Client: The target is phosphoglycerate mutase from Betaproteobacteria: MQIFLIRHPRPLIAAGVCYGRLDVAGEDPRGAAERLRPLLPAGIPVVSSPLQRAQRLAEALHPAPQIDARLAEIDFGEWEGRPWTEIDRSLLDAWAADLLDFTPPGGESVASLQARAVECAAALRGDAVALITHGGVMRALLGHWLQLPVDEWSALKFEFASVTLIELTAGRATLRYANR

My starting nanobody, numbered sequentially, is: EVQLVESGGGLVQPGGSLRLSCAASGRTFSNYNMAWFRQAPGQEREFVAGISPSGGITLYADSVRGRFTNSRDNSKNTLYLQMNSLRAEDTAVYYCAAAYKSRSIGDEGPRAFDYWGQGTLVTVSS

Predicted structure:
């Protein structure tokens, strides 16, 4: 199965502000959809995060995308909408010491994000699918499929409105390309 | 608190090679995820290559895959970019960037790096 991981367009929020589950609008998806469409198989099924920055791109790519809440970005809880510079450094260090299980106050852990994203992916059927989602979800899925230690996930960077292709065959995962 | 200094840029003919270095100082290098970006005149800064804190995982932009090799030596606090088979379109200012590993797991932009170098110019011309 070919999985086309697509990150939403640039969010309309100030640089350096923490957002995850916060339903921030994205830039107009039409230019991104036009650029991405030739990179995708014709008629490819689309599954999207319910967050508007992802869903608007999905709707520009497909007349009836499936919406799955398990593809929503991590819930940062009380950190949502605050500048990263205002978040207590000791909490960020606690997170670095326990990347999977640390939970932002009122939010969710990276382990919880990964569990729901993997559950969503395990239900996918067919030869190819496009997932319209977020940077954190894409890292958690690639970390799972490529069997990467969580300390290494931070290197997985994805441009806004980019596509990254991973192939899943016979219990093996192959990263074909990133950031197109 | 982290200082990044790129070196190794210069003028090279098409098909040639250059090795860029990025020296890091001020903090523990192994806690940072590192990347190379580039910016051609009139263009937005674009991702070239990323490398994990241990060096175990590398990602490349499609335009450089197979020609560029990103590596790091944590004992020397140095990031490297070996650039082979250079083309005219590789002409740009190349930047080194560092991001702290915990913050980098969240849904941040690909340019959400905490520290940036000043850049080194690579010119590919006959």

Consultant: Every structure and binding effect here comes from computation rather than experiment.

Client: Binder R111, in CDR3, sits near the like charge of target R10. Which direction does binding move with R111W?

Consultant: Sharply upward, by prediction. W111 packs against target K157, so the mutation probably both relieves repulsion and adds contact surface. This candidate becomes the template, the design that further mutations build on.

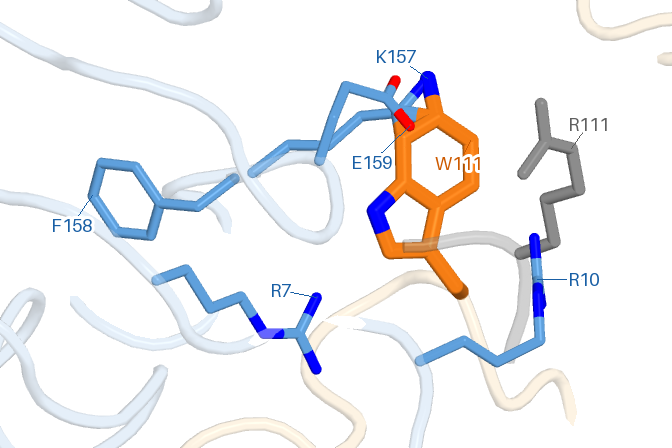
R111W near target R10 and K157, with the old side chain gray, the new one orange and target residues blue. Each close-up shows one of several predicted models, with close polar atoms joined by dashes; the discussion ignores those that don't recur across predictions.

Client: S102 in CDR3 hydrogen-bonds to the backbone of target L92 and rests against W95 and A96. Is S102V tolerated without loss of affinity?

Consultant: No, predicted affinity falls steeply. Valine keeps the packing but has no hydroxyl, which suggests the hydrogen bond matters.

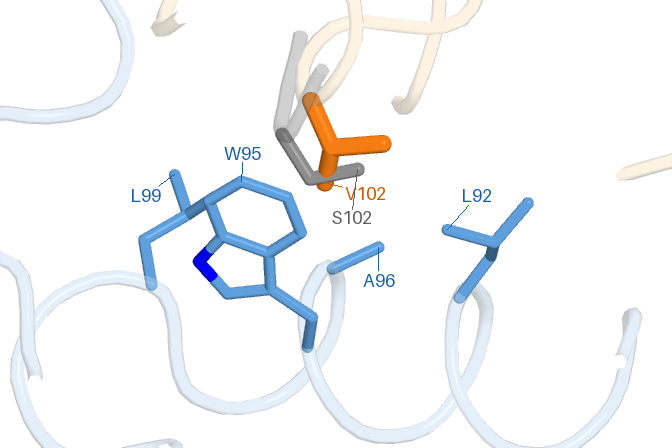
S102V beside target L92, W95 and A96.

Client: E108 in CDR3 hydrogen-bonds to target W84. Can you tell me whether E108L damages the interface?

Consultant: Yes, modelled binding suffers badly. Leucine's backbone bonds to target R7, but the W84 bond goes, and binder D107 loses its bonds to target H8, E73 and G135. A nonpolar side chain seems to unsettle this polar network.

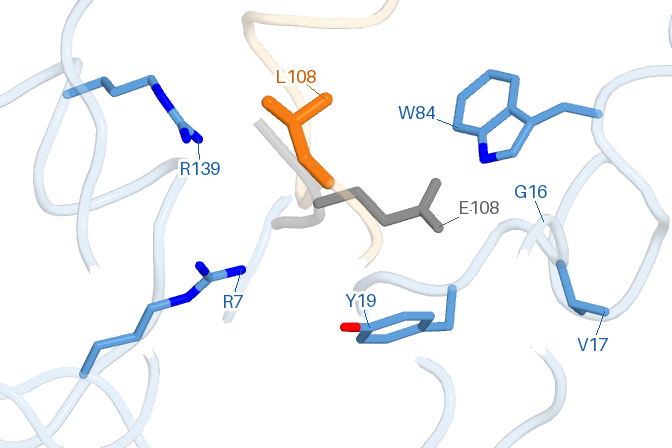
E108L among target R7, Y19 and W84.

Client: In CDR3, R103 lies against target W84, and W111 against target K157. Is the candidate with R103Y and W111H a stronger binder?

Consultant: No, it's predicted to be much weaker. No reliable pose emerges, so contacts can't explain the loss, and neither mutation can be singled out.

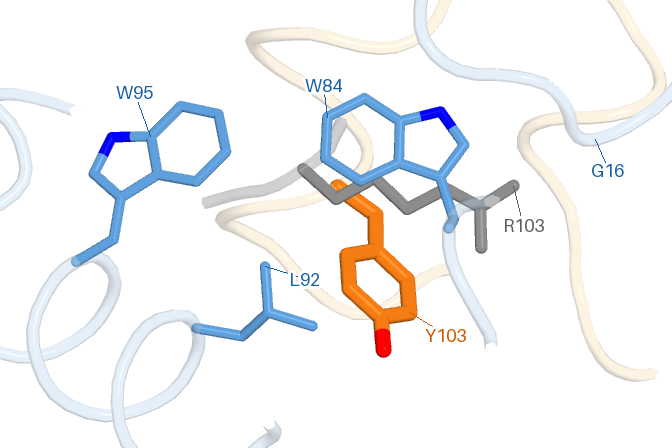
R103Y with target W84, L92 and W95.

Client: P53 in CDR2 only grazes target D151 and S154. Which way does binding move with P53A?

Consultant: Downward, in the prediction. Alanine makes no lasting contact, and binder S54 loses a hydrogen bond to target E152. Proline may help by holding the loop in shape.

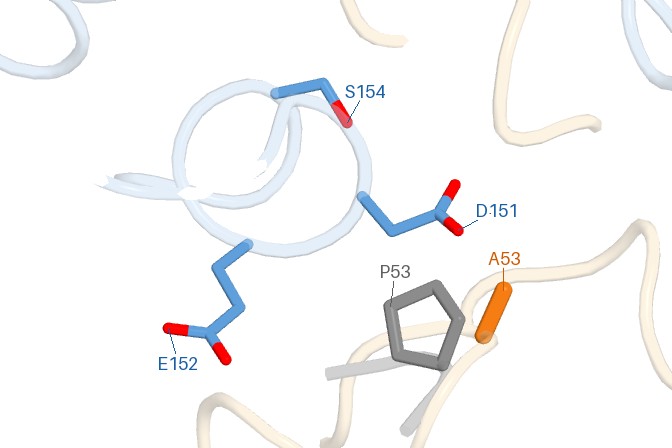
P53A near target D151, E152 and S154.

Client: G109 in CDR3 just brushes target R139. Is G109E tolerated?

Consultant: Yes, with computed affinity about unchanged. Glutamate meets target F160, while binder E108 takes over from D107 in bonding to target R7 and H8. Gains and losses may cancel, and the template keeps glycine.

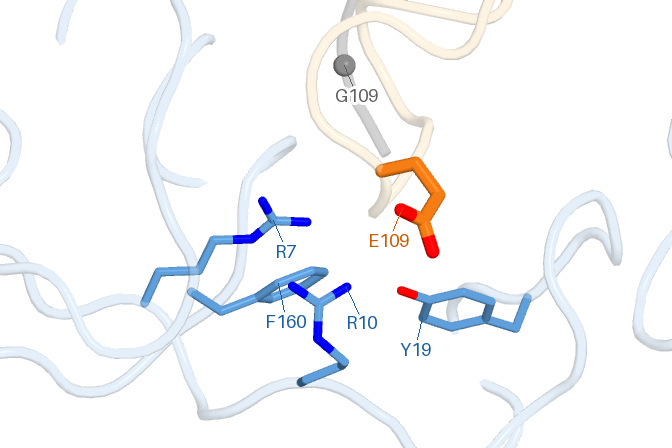
G109E near target R7, R10 and F160, with the old binder overlaid on the new pose.

Client: Y100 in CDR3 sits against target L92 and D93, hydrogen-bonding to the latter. Does Y100K damage the interface?

Consultant: Yes, binding is expected to suffer greatly. The binder has no dependable placement, so I can only infer that a positive charge near target D93 is no substitute for tyrosine's ring and hydroxyl.

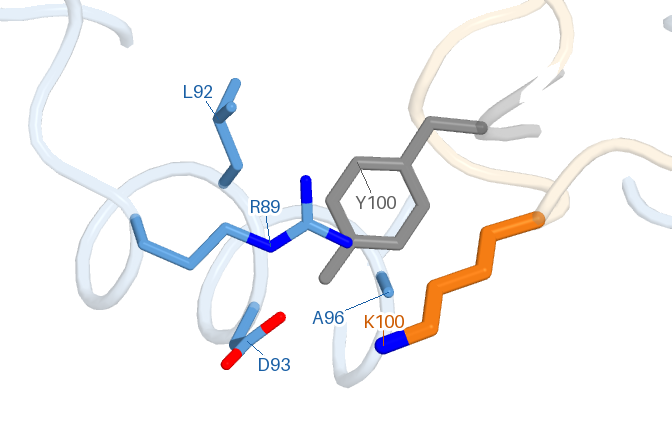
Y100K with target R89, L92 and D93.

Client: Back to binder P53 and its light contact with target D151 and S154. Is the P53F variant a stronger binder?

Consultant: No, it's modelled as weaker. The ring leans on target D151, but binder K101 loses its salt bridge there. Both replacements of proline cost binder S54 a bond to target E152, again suggesting a role in loop shape.

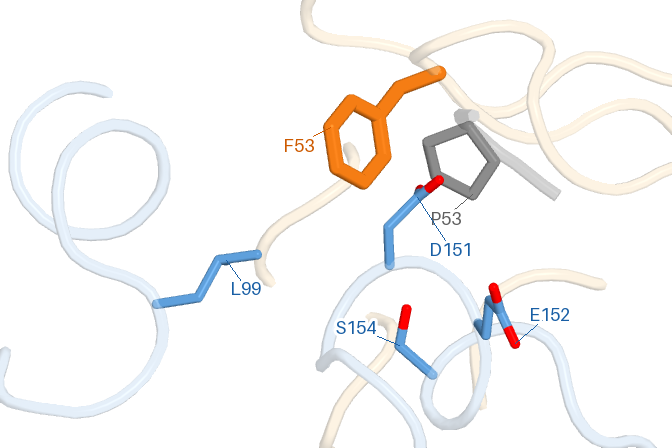
P53F beside target D151, E152 and S154.

Client: R27 in CDR1 hardly reaches target D93, and G56 in CDR2 skims target E152. Where does binding go with R27Y plus G56N?

Consultant: Far downward, as computed. Y27 finds no stable partner and N56 stays marginal. Binder S54 loses a bond to target E152, and binder S102 its packing against target A96. Either mutation could be disturbing the loops.

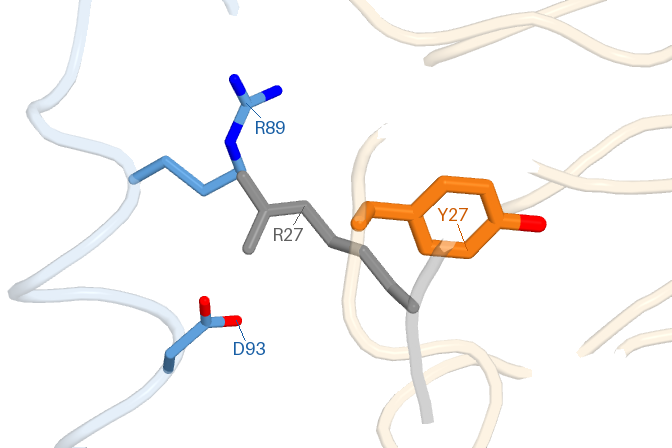
R27Y near target R89 and D93.

Client: K101 in CDR3 contacts target A96 and L99 and forms a salt bridge with D151, while binder W111 rests on target K157. Are K101R and W111Q tolerated together?

Consultant: No, much of the predicted affinity is lost. Arginine keeps the bridge and target L99 but leaves A96, and glutamine merely grazes target F160. Losing tryptophan's packing is a plausible cause, though this candidate doesn't isolate it.

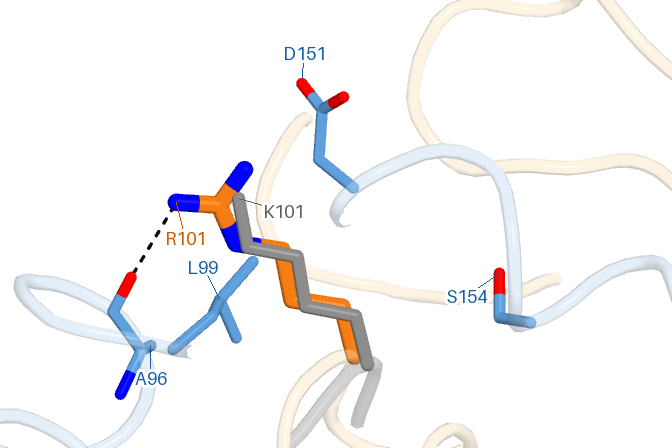
K101R among target A96, L99 and D151.

Client: N31 in CDR1 touches target A96, and S104 in CDR3 has faint contact with target R139 and S154. Would N31Y with S104G harm the interface?

Consultant: No, the pair is predicted to benefit binding. Y31 spreads across target D93, A96 and A97, and the G104 backbone hydrogen-bonds to target R139. The ring may cover that helix better, and glycine may let the loop settle, but their shares can't be separated. Both join the template.

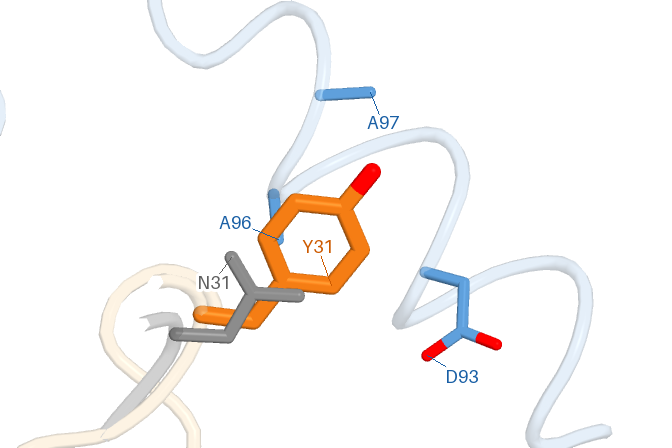
N31Y beside target D93, A96 and A97.

Client: In CDR3, G109 now brushes target R7, and Y115 brushes target R89. Does the candidate with G109Y and Y115S bind more strongly?

Consultant: No, more weakly in the model. Y109 reaches target F160, but S115 has no consistent contact, and binder R27 trades packing against target D93 for proximity to the positive R89. That repulsion may contribute, whichever mutation causes it.

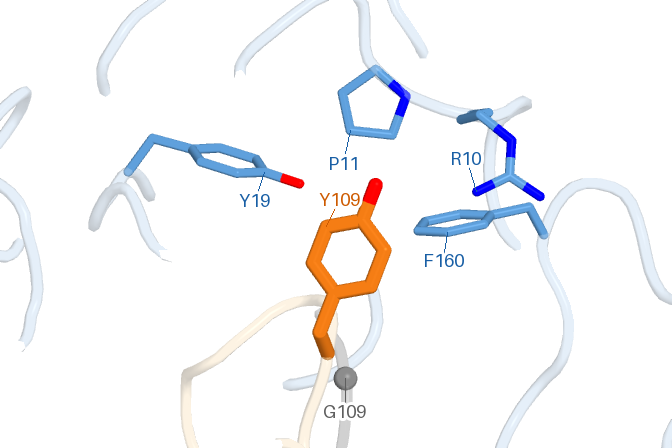
G109Y near target R10, Y19 and F160.

Client: G106 in CDR3 lightly touches target E73, I74, F76 and G136. Which direction does binding take with G106D?

Consultant: Steeply downward, by prediction. Aspartate gains a hydrogen bond to target W84, yet binder N33, S54 and K101 lose bonds to target E152 or S154. A negative side chain in a close space near target E73 may shift the binder, outweighing the local gain.

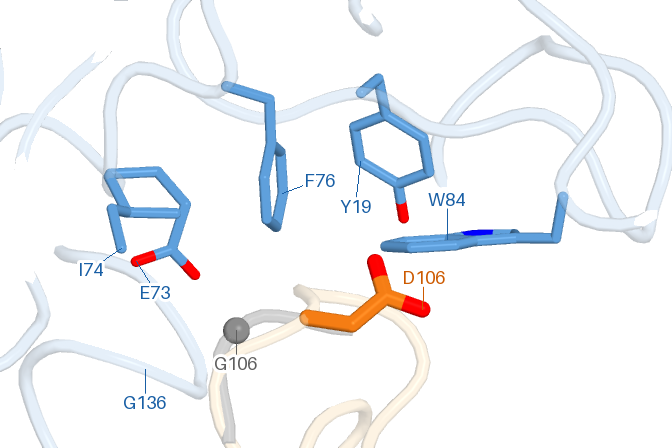
G106D among target E73, I74, F76 and W84.

Client: Binder R103 still lies against target W84. Is R103Q tolerated without losing affinity?

Consultant: Yes, expected affinity stays about level. Glutamine packs against the same tryptophan, so the positive charge appears dispensable. The template retains arginine.

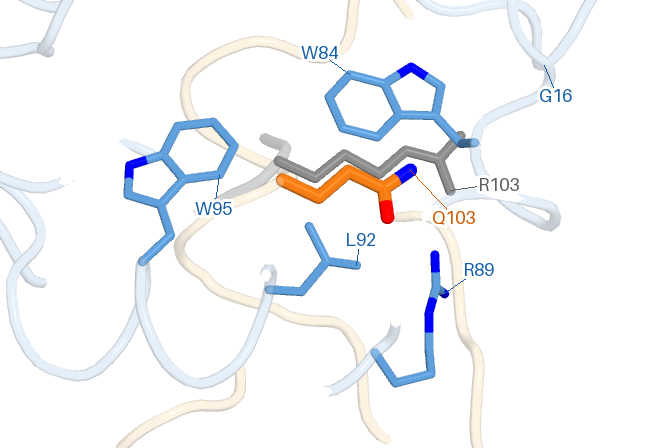
R103Q with target W84, R89 and L92.

Client: S54 in CDR2 hydrogen-bonds to target E152 through both side chain and backbone. Can you tell me whether S54K damages the interface?

Consultant: It doesn't, and modelled binding improves. Lysine keeps the backbone bond, lies along target D151 and E152, and forms a salt bridge with D151. A long, positive side chain probably suits this acidic patch. S54K enters the template.

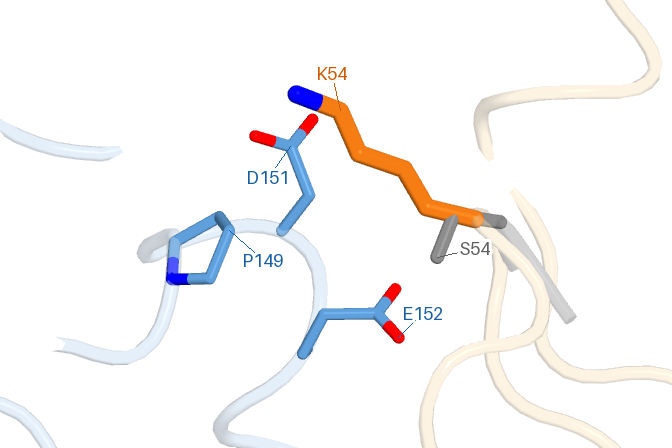
S54K beside target P149, D151 and E152.

Client: Binder K101 contacts target A96 and L99, bridges to D151 and now bonds to target S154 through its own backbone. Is the K101L variant stronger?

Consultant: No, it's predicted to bind far more weakly. Of those partners, leucine keeps only target L99. Hydrophobic contact alone apparently can't replace lysine's reach and charge.

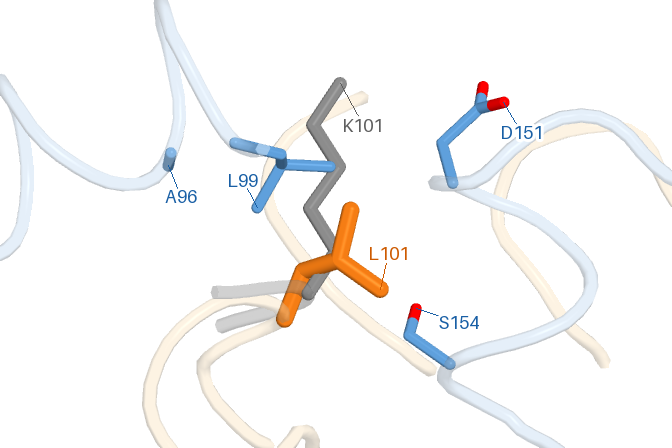
K101L among target A96, L99, D151 and S154.

Client: D107 in CDR3 now only skims target W84 and R139. Which way does binding move with D107R?

Consultant: Far downward, according to the prediction, with no trustworthy pose to explain it. In the starting design this aspartate pairs with target R7 and R53, so a bulky positive residue may be unwelcome there.

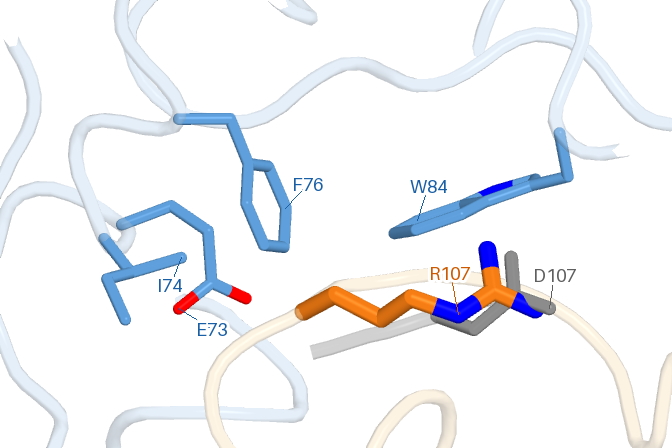
D107R with target E73, I74, F76 and W84.

Client: Which design comes out best overall?

Consultant: The template carrying N31Y, S54K, S104G and R111W. It's predicted to bind far better than the start, with a confidently modelled interface: EVQLVESGGGLVQPGGSLRLSCAASGRTFSYYNMAWFRQAPGQEREFVAGISPKGGITLYADSVRGRFTNSRDNSKNTLYLQMNSLRAEDTAVYYCAAAYKSRGIGDEGPWAFDYWGQGTLVTVSS

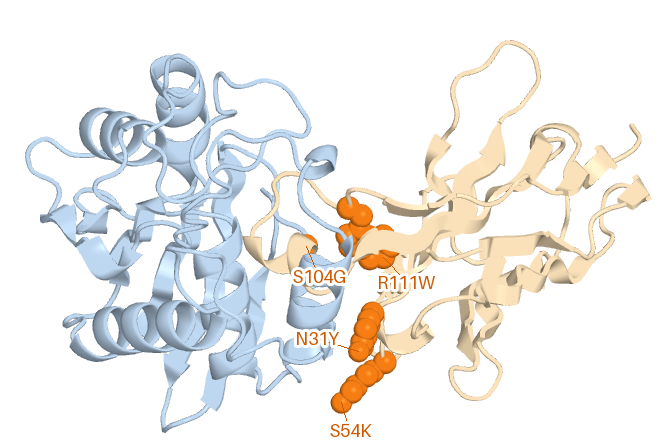
The final complex, with the target pale blue, the binder pale orange and side chains that differ from the start as orange spheres.

Client: So what does this target want from a binder?

Consultant: Along the target helix from L92 to A97, the predictions favor aromatic packing and well-placed hydroxyls, supplied by binder Y100, S102 and Y31, though Y31's benefit is seen only together with G104. At the target's acidic D151 and E152, they favor long, positive side chains, namely binder K54 and K101, with P53 probably shaping CDR2.

Elsewhere in the binder, they favor tryptophan at 111, glycine at 106 and acidic residues at 107 and 108. Binder I105 supplies hydrophobic contact with target V110 and W153, although no candidate tests it. Binder position 103 accepts glutamine, and 109 accepts glutamate.

They argue against replacing the binder's P53 or Y100, putting aspartate at 106, reversing the charge at 107, or trading the polar side chains at 101, 102 and 108 for purely hydrophobic ones.